# Side chain by side chain: a minibinder against Marinitoga CheC

The target is CheC from Marinitoga, a putative inhibitor of the methylation of methyl-accepting chemotaxis proteins. The site of interest takes in its N-terminal helix, nearby strands and an extended loop.

The target sequence, which may be one domain of the protein: MNVKVINSILDAFSKTFKMATNDMDIAIQKPVVDKGEGRSYEVVVTIGFIGDLHGNIHIGLSEESARAVVSKMMMGMPVEKLDEMSLSALGELGNMISGAIAVNLEQLGYKINITPPSIMHGNNIIFIKDGVSLRFPLTIEGKYSEEFFVVLKSAI

The starting minibinder, 69 residues long: MTVKEFLGQVNNKFFFVYEDEDGEEAYAYADLDSDESDSIDVDPNELTEDEYEVASEHPGFEEYEKRIN

All structures and binding effects described here are computed, and none has been measured.

On the target, Val3, Ile6 and Leu10 of the helix join Leu134 and Phe136 of a strand to form a hydrophobic patch. Beside it, a stretch from Ala27 to Lys35 passes from strand into loop, offering backbone hydrogen bonds and the positive charge of Lys30. Each variant below is built on, and compared with, the best design so far, called the reference.

## The first strand and the loop facing target Lys30

The first variant changes binder Gln9 to Gly and Glu53 to Lys. Gln9 hydrogen-bonds to the backbone of target Met1, while Glu53, in a helix, has no lasting contact with the target. Predicted affinity falls sharply, and the binder cannot be placed reliably on the target. Glycine removes the bonding side chain and tends to loosen strands, though the charge reversal may also contribute.

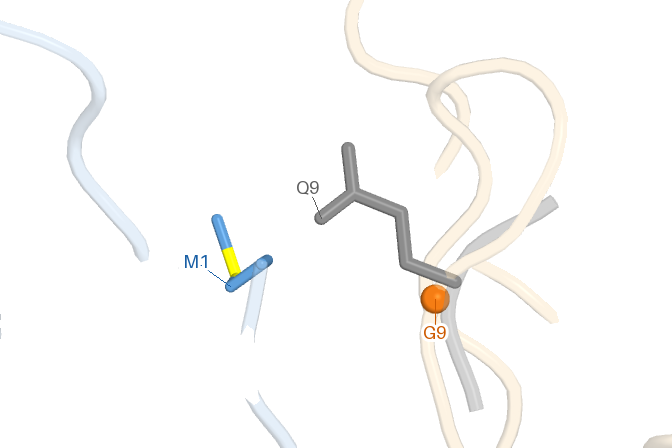
Binder Gln9 to Gly near target Met1, with the old side chain in gray, the new residue in orange and the target in blue. Here and below, any dashes link polar atoms that lie close in one sampled model; some don't hold up in repeat predictions, and the text doesn't count them.

Next come two binder loop changes, Asp38 to Glu and Asp41 to Trp. Asp38 only grazes target Val32, whereas Asp41 forms a salt bridge with target Lys30. The pair is predicted to weaken binding and leaves the bound arrangement uncertain. Trading a complementary charge for a bulky neutral ring is a plausible cause.

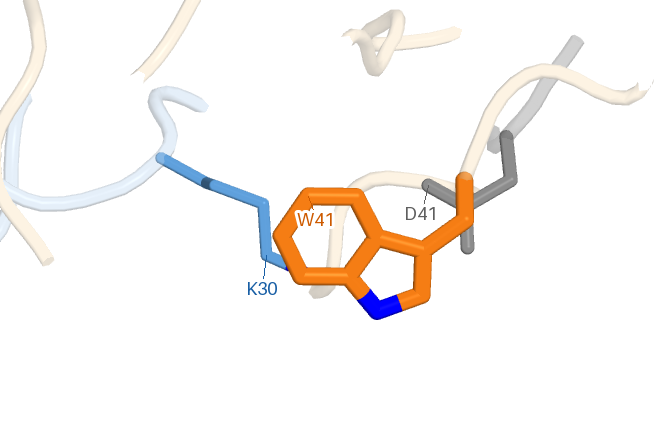
Binder Asp41 to Trp beside target Lys30.

Binder Glu5 to Lys reverses a charge on the first strand, where the glutamate just brushes target Asn7. The change is computed to be strongly unfavorable. No dependable complex emerges, and so faint a contact does not explain the effect.

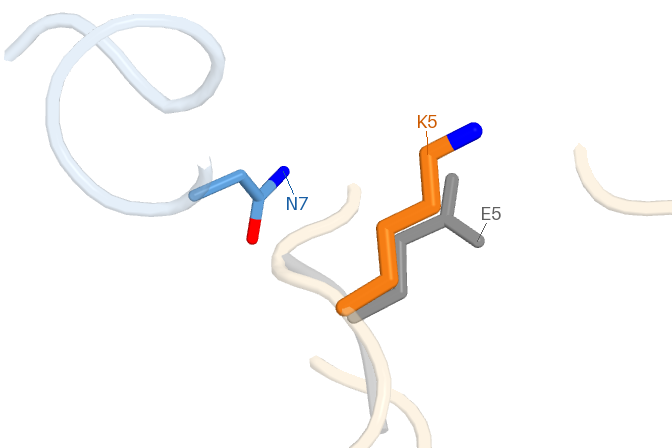
Binder Glu5 to Lys beside target Asn7.

On the same strand, binder Thr2 to Ile is paired with Phe6 to Tyr. Thr2 lightly touches target Ala27 and Ile28, while Phe6 nestles against the hydrophobic patch and target Pro31. This is a much poorer predicted binder, with no well-defined placement. Tyrosine's hydroxyl may be costly to bury among nonpolar side chains, although the two changes are not tested separately.

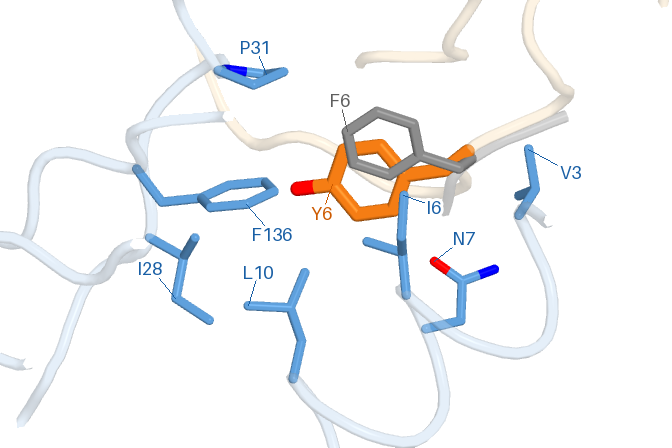
Binder Phe6 to Tyr among target Val3, Ile6, Leu10, Pro31 and Phe136.

Another variant combines binder Thr2 to Ile with Glu5 to Lys, replacing residues that skim target Ala27 and Ile28, and Asn7, respectively. The combination is expected to reduce affinity. Its docking is too uncertain to show why, and the starting design remains the reference.

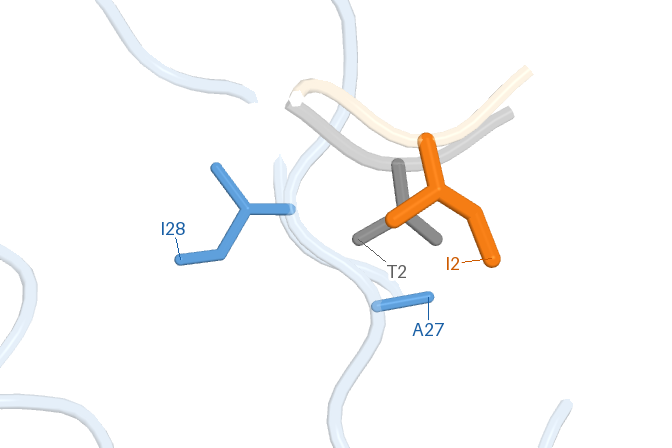
Binder Thr2 to Ile next to target Ala27 and Ile28.

## Around the hydrophobic patch

On the second strand, binder Phe14 to Leu replaces a ring that rests against target Met1, Val132 and Leu134. Predicted affinity rises substantially, and the Leu14 design becomes the reference.

The leucine keeps the contact with target Leu134 and reaches Ile6. Farther away, binder Met1 gains a backbone hydrogen bond to target Gln29, and binder Thr2 settles against target Ala27 and bonds to the Ile28 backbone. Binder Leu32 loses its packing with target Val33. A smaller, still hydrophobic side chain may let the whole sheet seat more comfortably.

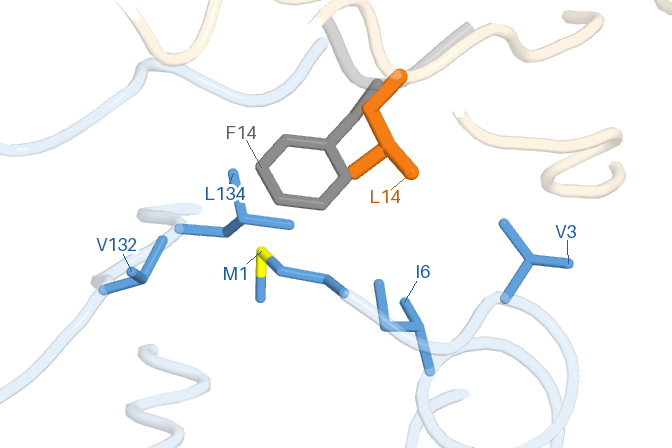
Binder Phe14 to Leu with target Met1, Val3, Ile6, Val132 and Leu134.

Binder Leu32 to Met and Asp41 to Leu follow. In the reference, loop residue Leu32 touches target Met1 and makes a backbone hydrogen bond to Lys35, while Asp41 pairs with target Lys30. The variant is predicted to weaken binding greatly. Met32 adds contacts with target Val33 and Leu134, but Leu41 makes no lasting contact, binder Thr2 loses its hold, and binder Leu14 parts from target Ile6. The added packing apparently cannot offset these losses.

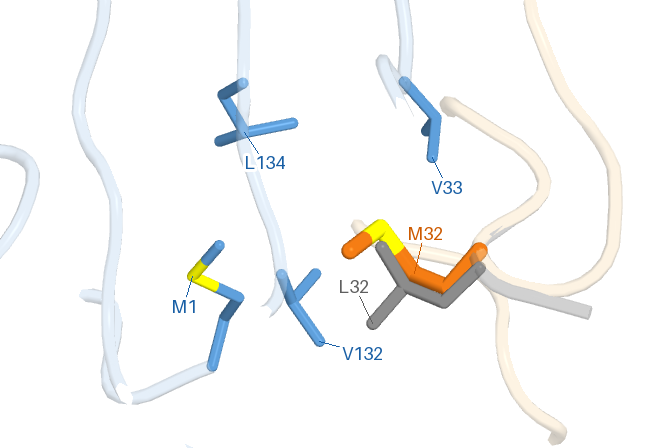
Binder Leu32 to Met with target Met1, Val33, Val132 and Leu134.

The next variant takes binder Phe6 to Thr and Ser34 to Ile. Phe6 spans the hydrophobic patch, while Ser34 sits in a loop at the edge of target Lys35. Predicted affinity falls steeply. Thr6 hydrogen-bonds to target Asn7 and the Val3 backbone, but of the ring's packing partners it retains only Val3. Ile34 merely grazes target Val33. The new polar bonds are probably a poor substitute for covering the patch.

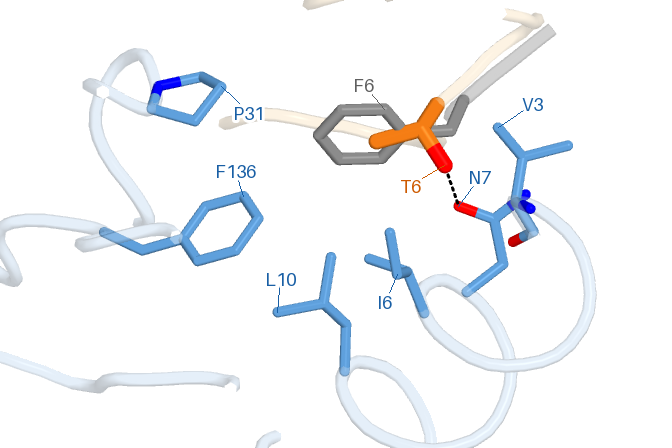
Binder Phe6 to Thr among target Val3, Ile6, Asn7, Leu10, Pro31 and Phe136.

Binder Leu14 to Phe arrives together with Tyr64 to Ser. Leu14 contacts target Ile6 and Leu134, and Tyr64, in the second helix, has no persistent target contact. The result is a poorer predicted binder. The ring now lies against target Met1, Val3 and Ile6 and misses Leu134, while binder Thr2 loses its contacts. This agrees with the earlier preference for leucine, though Ser64 could also affect the binder's fold.

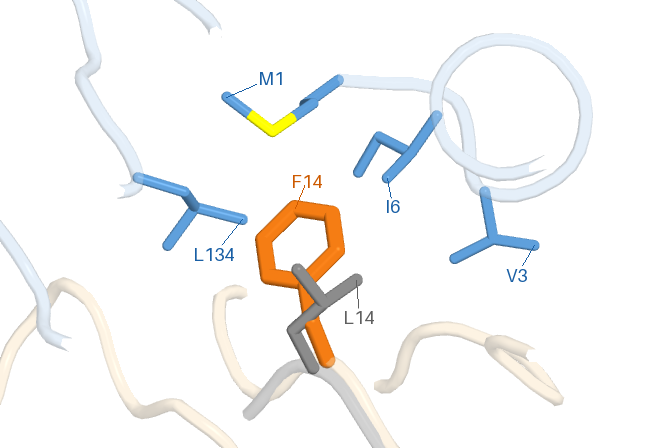
Binder Leu14 to Phe with target Met1, Val3, Ile6 and Leu134.

## Along the target from Ala27 to Pro31

Binder Asp41 to Ala, made alone, replaces the salt-bridge partner of target Lys30. It is expected to reduce affinity considerably. Ala41 has no steady contact with the target, and binder Met1 and Thr2 lose their hydrogen bonds too. In this reference the carboxylate seems to help position the binder, which fits the variants carrying tryptophan or leucine here.

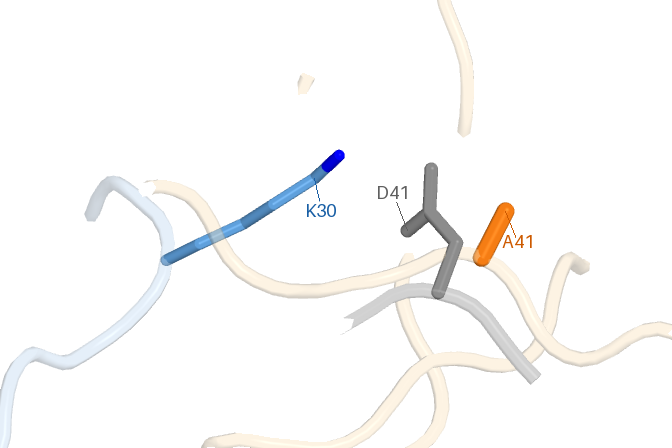
Binder Asp41 to Ala beside target Lys30.

Binder Thr2 to Phe puts a ring where threonine touches target Ala27 and bonds to the Ile28 backbone. Predicted affinity is essentially unchanged, so the reference keeps threonine. Phe2 still meets target Ala27, but the hydrogen bond goes, as does the packing of binder Val3 with target Ile28. Either these contacts matter little or the larger ring compensates.

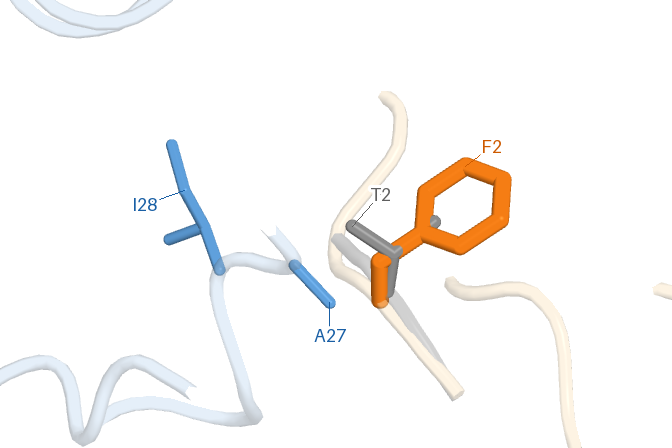
Binder Thr2 to Phe next to target Ala27 and Ile28.

Binder Phe16 to Tyr is then combined with Leu32 to Asp. Phe16, on the second strand, lies over target Lys30 and Pro31, and Leu32 leans on target Met1. Together they are computed to be highly unfavorable. Tyr16 keeps the same partners, while Asp32 holds its backbone bond to target Lys35 but moves from Met1 to Val33. A charge against this nonpolar surface is a likely cost, though the new hydroxyl cannot be ruled out.

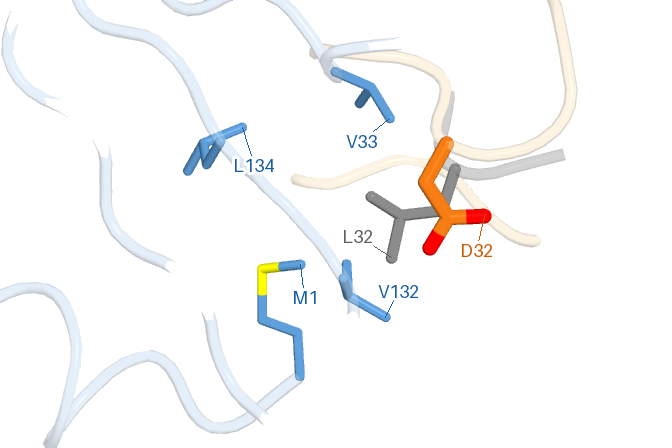
Binder Leu32 to Asp with target Met1, Val33, Val132 and Leu134.

## The target loop around Val33, and the rim by Asn7

Binder Ser37 to Asp and Ser39 to Tyr alter a loop running alongside the target's own. Ser37 makes a backbone-to-backbone hydrogen bond with target Val33, and Ser39 touches target Lys30 and bonds to the Pro31 backbone. Predicted affinity falls a long way, with no trustworthy bound structure. Such closely paired loops may leave little room for larger side chains.

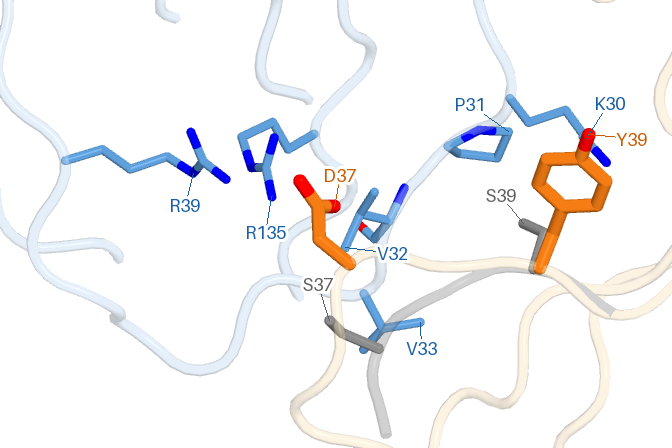
Binder Ser37 to Asp and Ser39 to Tyr, overlaid on the reference pose, near target Lys30, Pro31, Val32 and Val33.

Binder Ser39 to Tyr is also tried alone, again replacing the serine beside target Lys30 and Pro31. It is predicted to weaken binding severely, and the placement is again unresolved. This change is therefore sufficient for a large loss, perhaps because tyrosine holds its hydroxyl too far out to reproduce serine's bond.

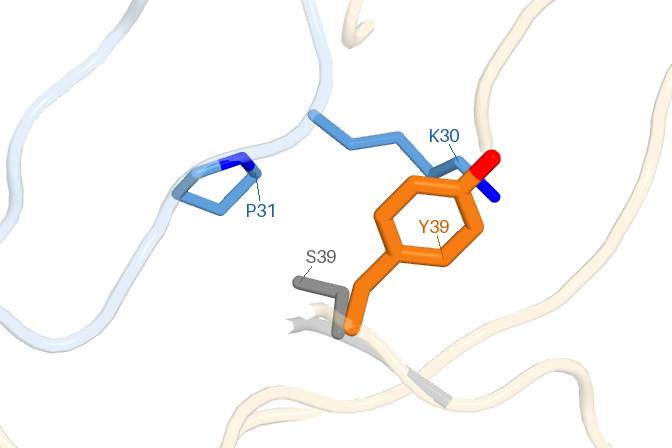
Binder Ser39 to Tyr, overlaid on the reference pose, beside target Lys30 and Pro31.

Binder Thr2 to Leu and Ser39 to Asp replace residues that bond to the target backbone at Ile28 and Pro31, respectively. This makes a far poorer predicted binder, without a reliable model of the complex. Aspartate is much smaller than tyrosine, but its charged side chain cannot donate a hydrogen bond. Position 39 may thus need a short donor, although Leu2 could share the blame.

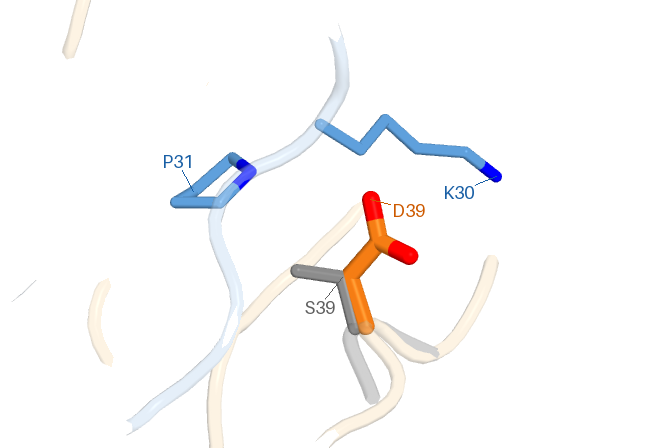
Binder Ser39 to Asp, overlaid on the reference pose, beside target Lys30 and Pro31.

Binder Ala30 to Leu comes with Glu36 to Asp. Ala30, on the third strand, scarcely reaches target Val33, and loop residue Glu36 has no sustained target contact. The pair is expected to enhance affinity, and both changes enter the reference.

Leu30 lies across target Pro31, Val32 and Val33, while Asp36 still has no steady partner. Binder Ser34 and Ser37 gain contacts with target Lys35, although binder Thr2 loses its contacts and Leu14 leaves target Ile6. Leucine probably fills space that alanine leaves empty, but Asp36 may also help shape the loop.

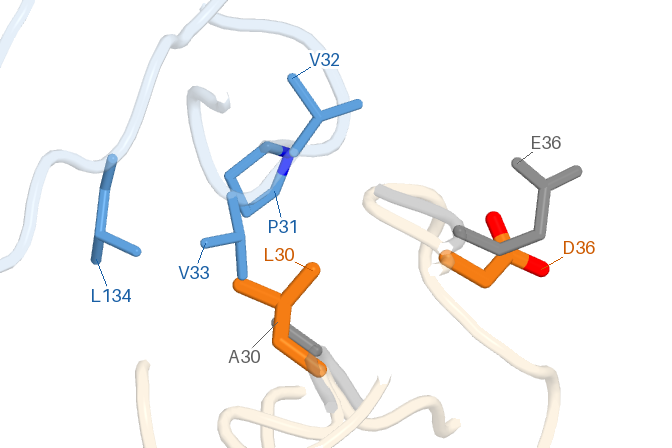
Binder Ala30 to Leu and Glu36 to Asp with target Pro31, Val32, Val33 and Leu134.

On this reference, binder Glu5 to Lys is paired with Ile68 to Val. Glu5 is only just in touch with target Asn7, and Ile68, in the second helix, has no regular target contact. The variant is predicted to strengthen binding and becomes the reference.

Neither new side chain gains a target contact. Binder Val3 picks up target Gln29, and the salt bridge from binder Asp41 to target Lys30 disappears. These shifts do not explain the gain. Since Lys5 alone is computed to be strongly unfavorable in the starting design, its effect may depend on the surrounding sequence, or Val68 may outweigh it.

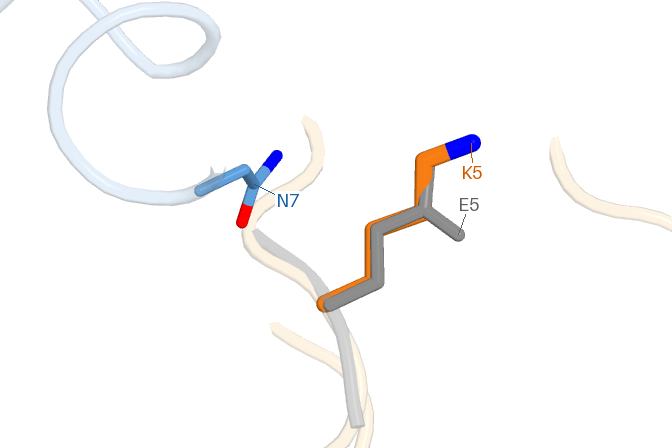
Binder Glu5 to Lys next to target Asn7.

## The whole interface

That last variant is the best overall, and a far better predicted binder than the start. It carries Glu5 to Lys, Phe14 to Leu, Ala30 to Leu, Glu36 to Asp and Ile68 to Val, and its interface is modelled with confidence.

Its sequence: MTVKKFLGQVNNKLFFVYEDEDGEEAYAYLDLDSDDSDSIDVDPNELTEDEYEVASEHPGFEEYEKRVN

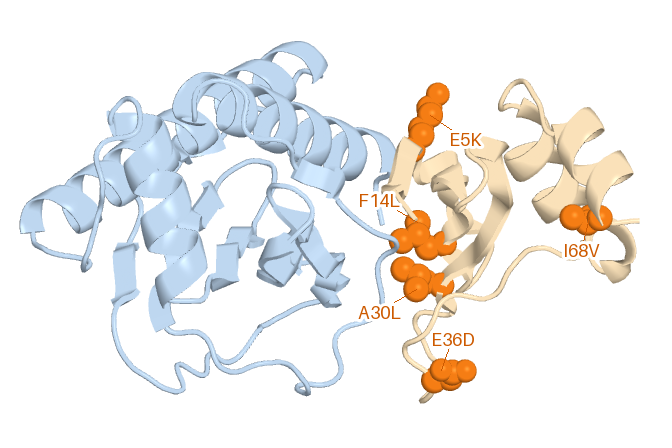
The final complex, with the target in pale blue, the binder in pale orange and the side chains that differ from the start as orange spheres.

The predictions favor a hydrophobic center built on binder Phe6, whose ring covers the patch between the target's helix and strand. They prefer leucine to phenylalanine at binder position 14, near target Leu134. Leucine also appears to suit position 30, against target Pro31 to Val33, though that evidence comes from a paired change. Binder Phe16 and Tyr18 lie against target Lys30, and binder Leu32 against target Met1.

Around this center, the favored design holds on through hydrogen bonds: binder Met1 and Val3 pair with the target backbone at Lys30 and Ile28, binder Gln9 reaches target Met1, and binder Ser34 and Ser37 bond to target Lys35 and Val33. The predictions also favor keeping a small serine at binder position 39 and aspartate at 41, even though neither is among the final model's main contacts.

They argue most directly against tyrosine at 39 and alanine at 41. Paired changes further suggest avoiding glycine at 9, a hydroxyl-bearing side chain at 6 and a negative charge at 32 or 39.